The target is a DUF4440 domain-containing protein from Paracoccaceae.

Target sequence: MTPEDLPKLYASAFGKGDAETVGTWLAPDADVVTLTGGLAEGAEEARSLMRSEFAGIFAGAKLVSGKGRLRPLGPGATILTQRYVVAGARDETGAELPRIGCQLTAMLVATREGWRVVNWALVAV

Starting binder sequence: PPPVGSEPFRTFLREIRELNREIAIAARRIRESGGSEDARRYLEVYRRLVRAFERLVEAYAAQ

All structures and binding outcomes described here are computed predictions, not measurements.

In round 1, there is reason to expect that p.Pro2Ala makes binding neither stronger nor weaker. Pro2, in the binder's N-terminal loop, has no stable target contact, and alanine only grazes target Ala110. The starting binder remains the working design.

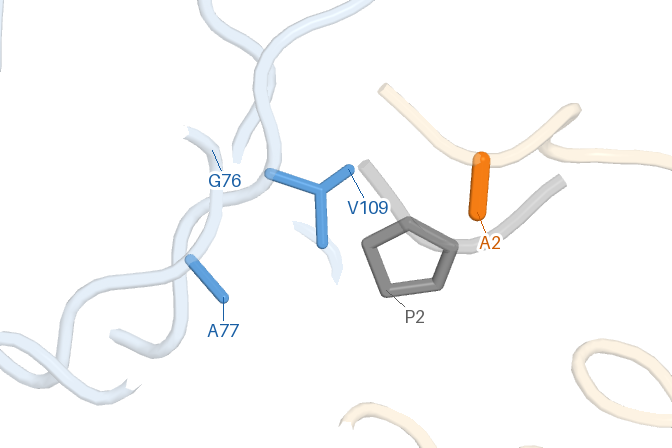
p.Pro2Ala near target Gly76, Ala77 and Val109, with the old side chain gray, the new one orange and target residues blue. In every panel, a dashed line is a polar contact in that particular model; the text follows the consensus of the predictions, so the two can differ.

Round 2 introduces p.Arg17Met, p.Ala24Glu and p.Val50Leu, and the predicted outcome is a steep decline in binding. On the binder's first helix, Arg17 forms a salt bridge with target Asp31, and Ala24 lies near target Val33 and Leu39; on the second, Val50 meets target Ile79. The variant cannot be placed reliably, but a lost charge pair and an acid beside hydrophobic residues are plausible costs.

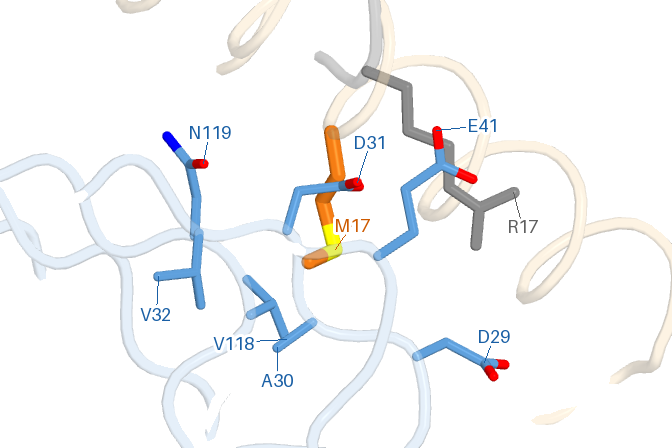
p.Arg17Met, overlaid on the earlier pose, near target Asp31 and Glu41.

In round 3, p.Asn20Asp, when placed in the working design, shifts predicted binding very unfavorably. Binder Asn20, on the first helix, rests against target Val33 and hydrogen-bonds to target Asn119. No dependable pose emerges for aspartate, whose charge may be repelled by nearby target Asp31.

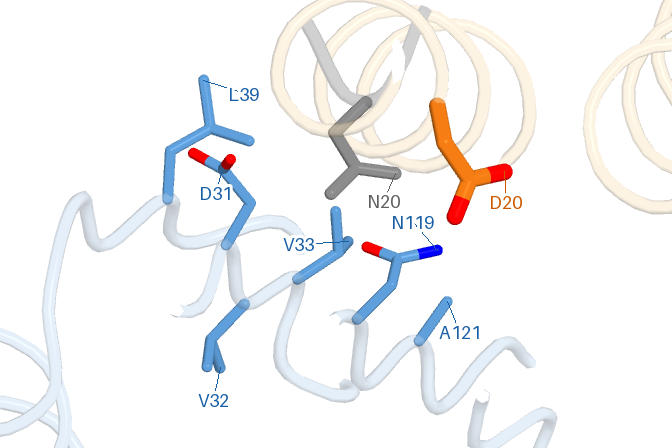
p.Asn20Asp, overlaid on the earlier pose, near target Asp31, Val33 and Asn119.

Relative to the working design, p.Asn20Leu in round 4 greatly weakens the modelled association. Leucine cannot hydrogen-bond to target Asn119, and its branched bulk may fit poorly there, although the pose is too uncertain to tell.

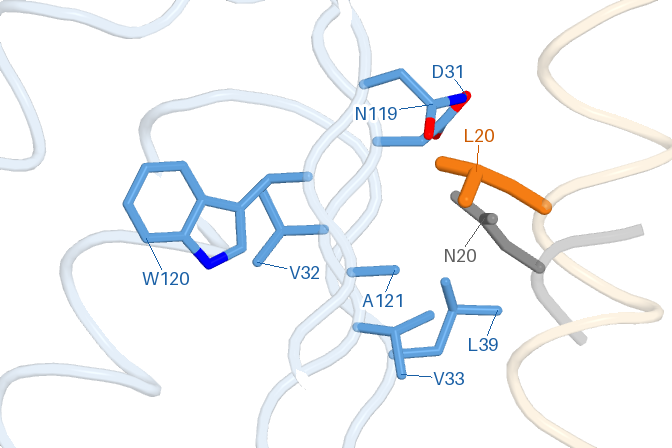
p.Asn20Leu near target Asp31, Val33 and Asn119.

In round 5, the takeaway for p.Phe9Pro, p.Phe12Tyr and p.Ile23Met is that predicted binding deteriorates. Both binder phenylalanines contact target Val118 from the first helix, while binder Ile23 skims target Val33 and Val123. Proline could distort the helix and tyrosine adds a hydroxyl to a nonpolar contact, but the variant's placement is uncertain.

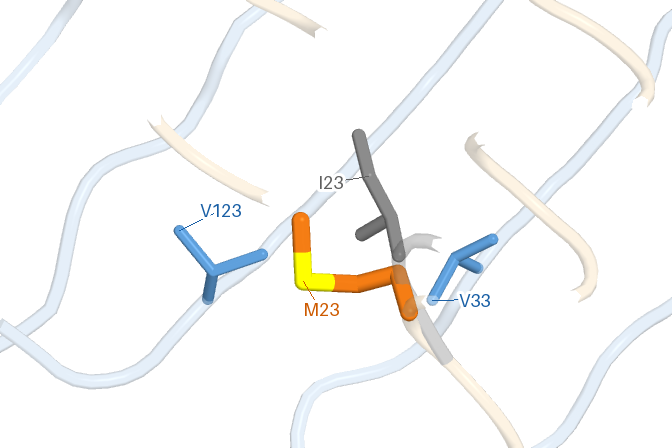
p.Ile23Met near target Val33 and Val123.

In round 6, the binder bearing p.Phe12Leu, p.Ala24Glu and p.Glu54Arg is predicted to underperform the working design. Binder Phe12 lies against target Met107 and Val118, and Glu54, on the second helix, pairs with target Arg71. No reliable pose results. Setting arginine against arginine is one possible cause, as are the smaller residue at 12 and the acid at 24.

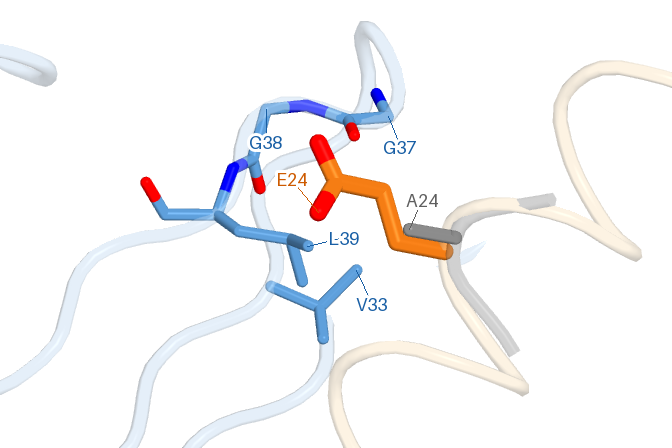
p.Ala24Glu, overlaid on the earlier pose, near target Val33, Gly37 and Leu39.

In round 7, there is reason to expect that p.Arg17Lys, p.Arg21Tyr and p.Glu54Trp make binding much weaker. The original residues form salt bridges with target Asp31, Glu41 and Arg71, respectively. Only lysine retains its predecessor's charge, which may be why no convincing pose is found.

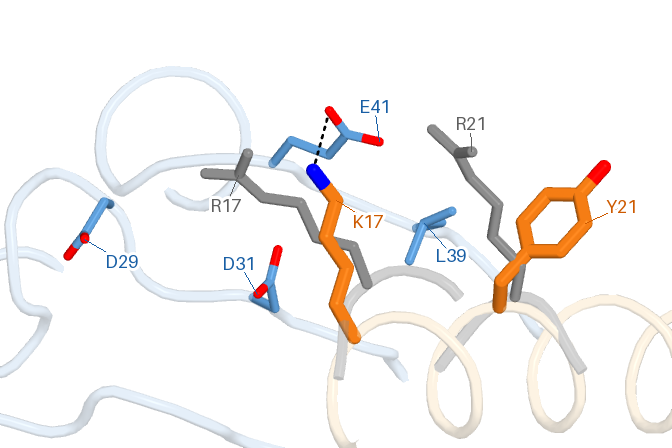
p.Arg17Lys and p.Arg21Tyr near target Asp31, Leu39 and Glu41.

Round 8 introduces p.Ile16Ala, and the predicted outcome is a large improvement in binding. Ile16, on the binder's first helix, presses against polar target residues Asp31 and Asn119, which alanine only brushes. Binder Asn20 loses contact with target Val33, but binder Ala24, Ile30 and Leu49 now reach target Val33, Ala124 and Met107, respectively. Removing hydrophobic bulk from a polar spot seems to let both helices settle. This variant becomes the working design.

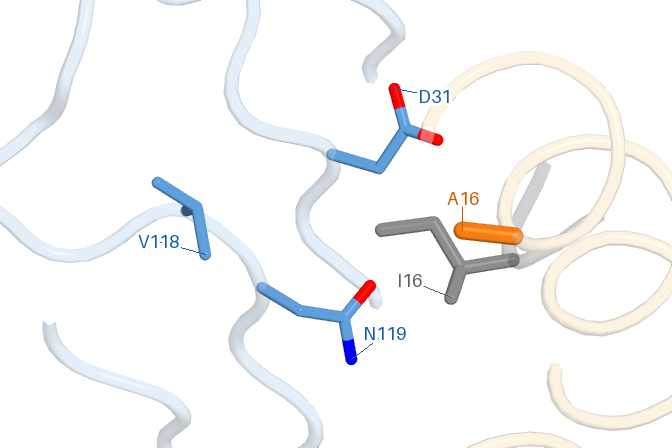
p.Ile16Ala near target Asp31, Val118 and Asn119.

In round 9, p.Phe9Val, when placed in the working design, shifts predicted binding unfavorably. The binder's phenylalanine ring rests on target Val118, whereas valine makes no lasting contact, probably because it is too short.

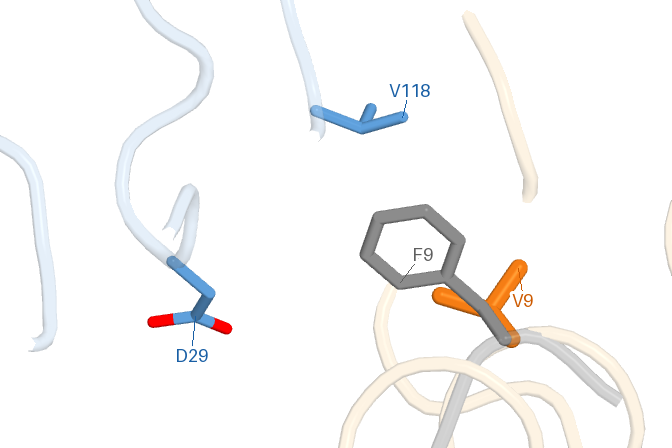
p.Phe9Val near target Asp29 and Val118.

Relative to the working design, p.Asn20Asp, p.Arg28Lys and p.Arg31Gln in round 10 greatly weaken the modelled association, leaving no trustworthy pose. Binder Asn20 now hydrogen-bonds to target Asp31 as well as Asn119, so aspartate again risks repulsion. The other mutations may also contribute, since binder Arg28 hydrogen-bonds to the backbone of target Gly37 and binder Arg31 contacts target Thr36.

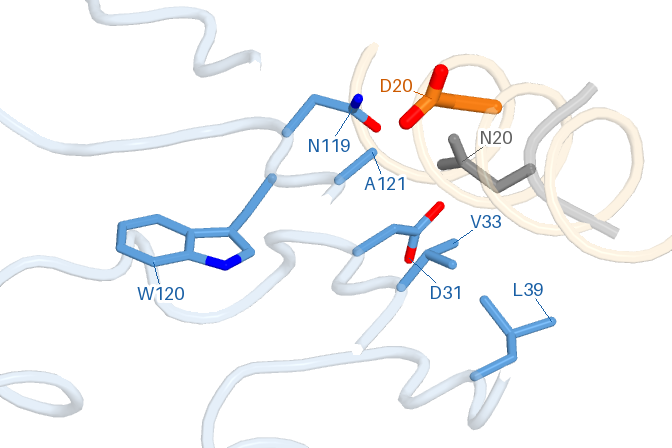
p.Asn20Asp, overlaid on the earlier pose, near target Asp31 and Asn119.

In round 11, the takeaway for p.Asn20Ala, p.Ala24Val and p.Val50Ala is that predicted binding deteriorates sharply. The mutations remove the hydrogen-bonding side chain at binder position 20, add bulk facing target Val33 and trim the residue facing target Ile79. With no reliable pose, their effects cannot be separated.

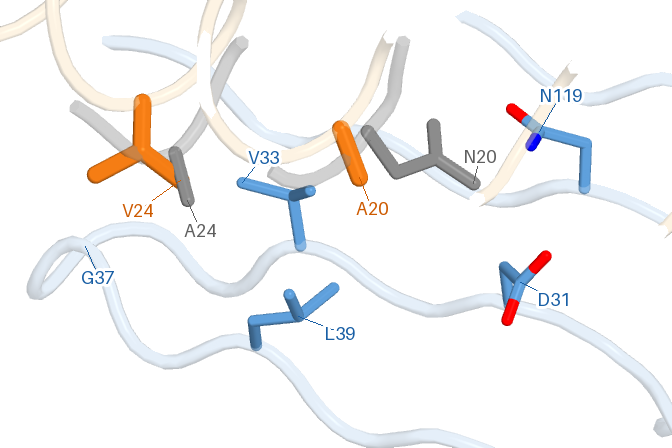
p.Asn20Ala and p.Ala24Val near target Asp31, Val33 and Asn119.

In round 12, the binder bearing p.Arg17Gln, p.Ile30Ser and p.Leu49Ile is predicted to fall far short of the working design. Binder Gln17 replaces the salt bridge to target Asp31 with a neutral hydrogen bond. Binder Ser30 loses target Ala124, and binder Ile49 keeps target Met107 but loses Asn119. Reduced charge pairing and thinner packing may both matter.

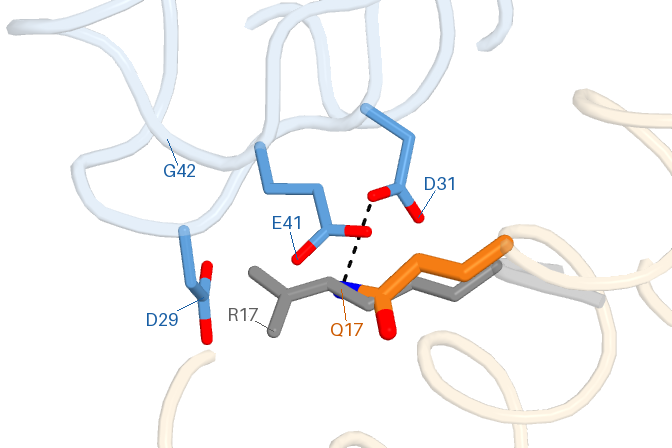
p.Arg17Gln near target Asp29, Asp31 and Glu41.

In round 13, there is reason to expect that p.Asn20Ala, p.Ile23Leu and p.Val50Ala make binding much stronger. Binder Ala20 sits against target Asp31 without the former hydrogen bonds, while binder Leu23 and Ala50 only lightly touch target Val33 and Ile79, which their predecessors contact firmly. Elsewhere, binder Arg17 gains a hydrogen bond to the backbone of target Asp29, and binder Ile30 and Tyr46 gain target Val123 and Met107, suggesting better seating overall.

Round 11 shares both alanine mutations, so the contrast points to Val24 being harmful, Leu23 being helpful, or both. All three mutations enter the working design.

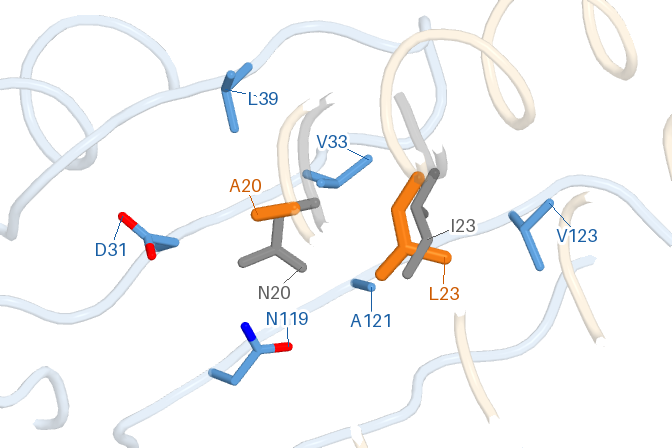
p.Asn20Ala and p.Ile23Leu near target Asp31, Val33 and Ala121.

Round 14 introduces p.Ala20Arg, and the predicted outcome is a steep decline in binding. Arginine could in principle pair with target Asp31, which binder Ala20 touches, yet no dependable pose emerges. The site probably lacks room for so long a side chain.

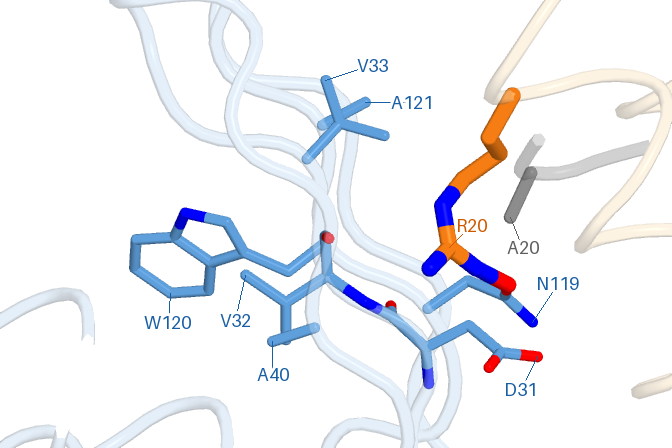
p.Ala20Arg near target Asp31, Val33 and Asn119.

In round 15, p.Arg17Lys, p.Arg31Thr and p.Tyr46Asn, when placed in the working design, shift predicted binding very unfavorably. Binder Arg17 engages target Asp29, Asp31 and Glu41, a network lysine may not reproduce. Binder Tyr46 covers target Thr105 and Met107 with a ring that asparagine lacks, while binder Arg31 makes only glancing contacts. The variant's pose is unresolved.

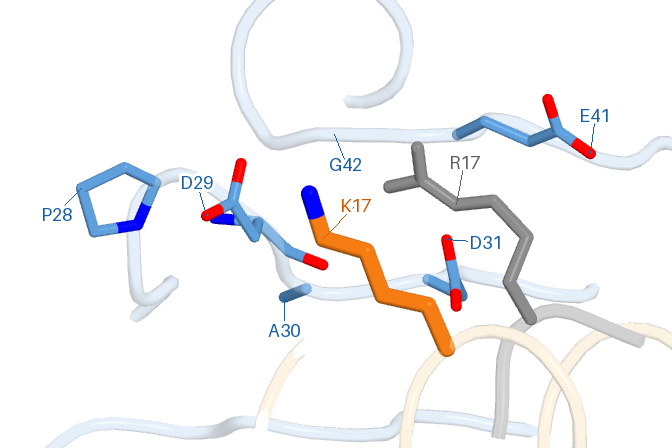
p.Arg17Lys, overlaid on the earlier pose, near target Asp29, Asp31 and Glu41.

Relative to the working design, p.Gly35Pro in round 16 leaves the modelled association essentially unaltered. Neither residue makes steady target contact from the loop between the binder's helices. Binder Arg28 gains a contact with target Gly37 without evident benefit, and the mutation is not retained.

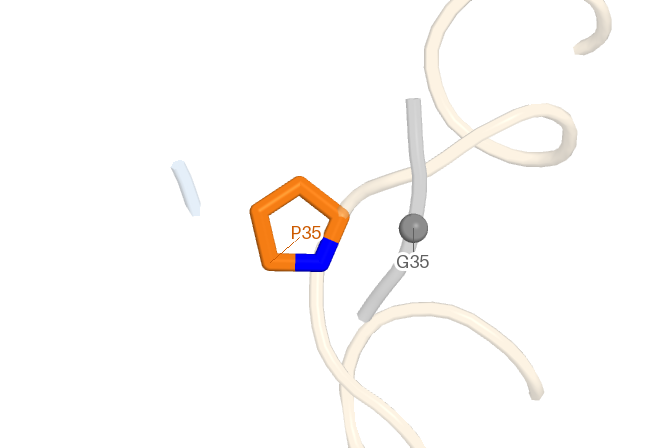
p.Gly35Pro, with no target residue close enough to be drawn.

In round 17, the takeaway for p.Phe9Leu, p.Phe12His and p.Tyr42Val is that predicted binding deteriorates sharply. Both binder phenylalanines contact target Val118, and Tyr42, on the second helix, contacts target Val123. Smaller or more polar replacements plausibly cover these valines less well, though the variant cannot be positioned reliably.

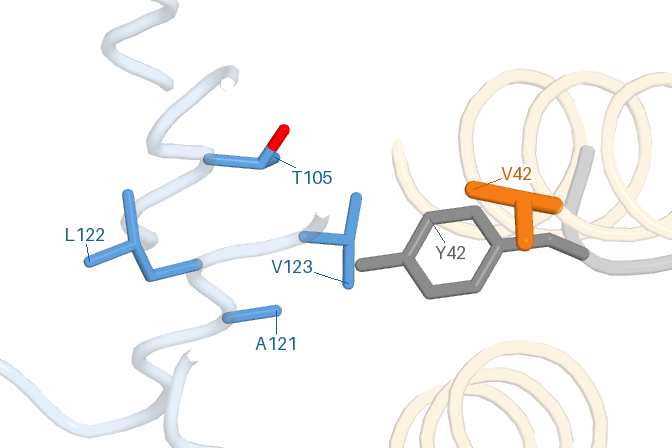
p.Tyr42Val near target Thr105, Ala121 and Val123.

In round 18, the binder bearing p.Tyr42Phe is predicted to underperform the working design. The ring still meets target Val123, but binder Ile30 loses that residue while binder Leu49 gains target Asn119. The hydroxyl appears to matter, though the contacts do not show why.

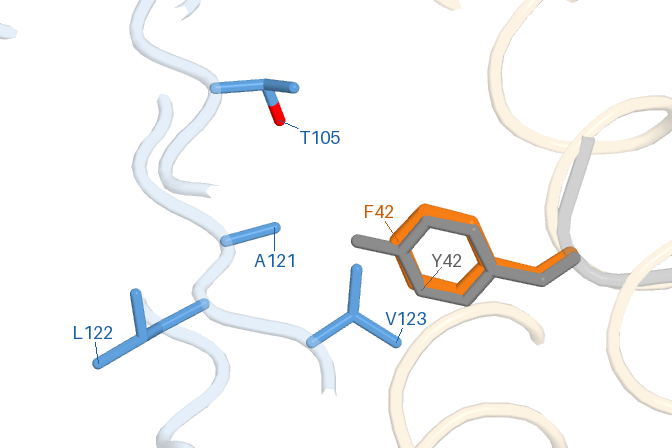
p.Tyr42Phe near target Thr105, Ala121 and Val123.

In round 19, there is reason to expect that p.Ala20Phe, p.Arg31Val and p.Tyr42Ile make binding much weaker. Binder Phe20 extends beyond target Asp31 to residues including Val33, Leu39 and Trp120, while binder Val31 meets target Thr36 and binder Ile42 keeps target Val123. However, binder Phe12, Ala24 and Ile30 lose target Val118, Val33 and Val123, respectively. The new ring may prop the helix away, although its effect is not isolated.

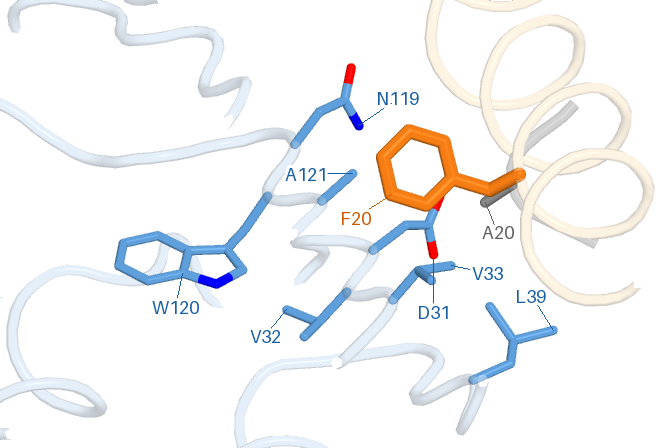
p.Ala20Phe near target Asp31, Val33, Leu39 and Trp120.

The best design is that of round 13, carrying p.Ile16Ala, p.Asn20Ala, p.Ile23Leu and p.Val50Ala. It is predicted to bind far better than the starting binder, with a confidently modelled interface.

Final binder sequence: PPPVGSEPFRTFLREARELARELAIAARRIRESGGSEDARRYLEVYRRLARAFERLVEAYAAQ

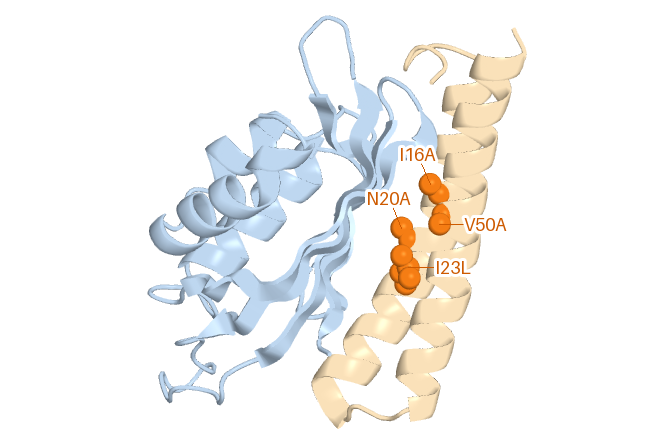
The final complex, with the target pale blue, the binder pale orange and side chains that differ from the start as orange spheres.

Against this target, the predictions favor two helices laid across the strands, with small side chains at the center. Alanine at binder position 16, facing target Asp31 and Asn119, is the best-supported gain. Alanines at 20, 24 and 50 and leucine at 23 are favored in combination.

Around this center, the predictions favor large hydrophobic or aromatic binder residues: Phe9 and Phe12 on target Val118, Ile30 and Tyr42 on target Val123, and Tyr46 and Leu49 on target Met107. Binder Phe53, never varied, covers target Leu73, Ile79, Met107 and Val109. Complementary charges complete the modelled interface, with binder Arg17, Arg21 and Glu54 pairing with target Asp31, Glu41 and Arg71, although these are varied only alongside other mutations.

The predictions disfavor acidic or bulky residues at binder position 20, shortening Phe9 and removing the Tyr42 hydroxyl. Less directly, they argue against enlarging Ala24 or disturbing the salt bridges, and they show no benefit from the loop mutations tried.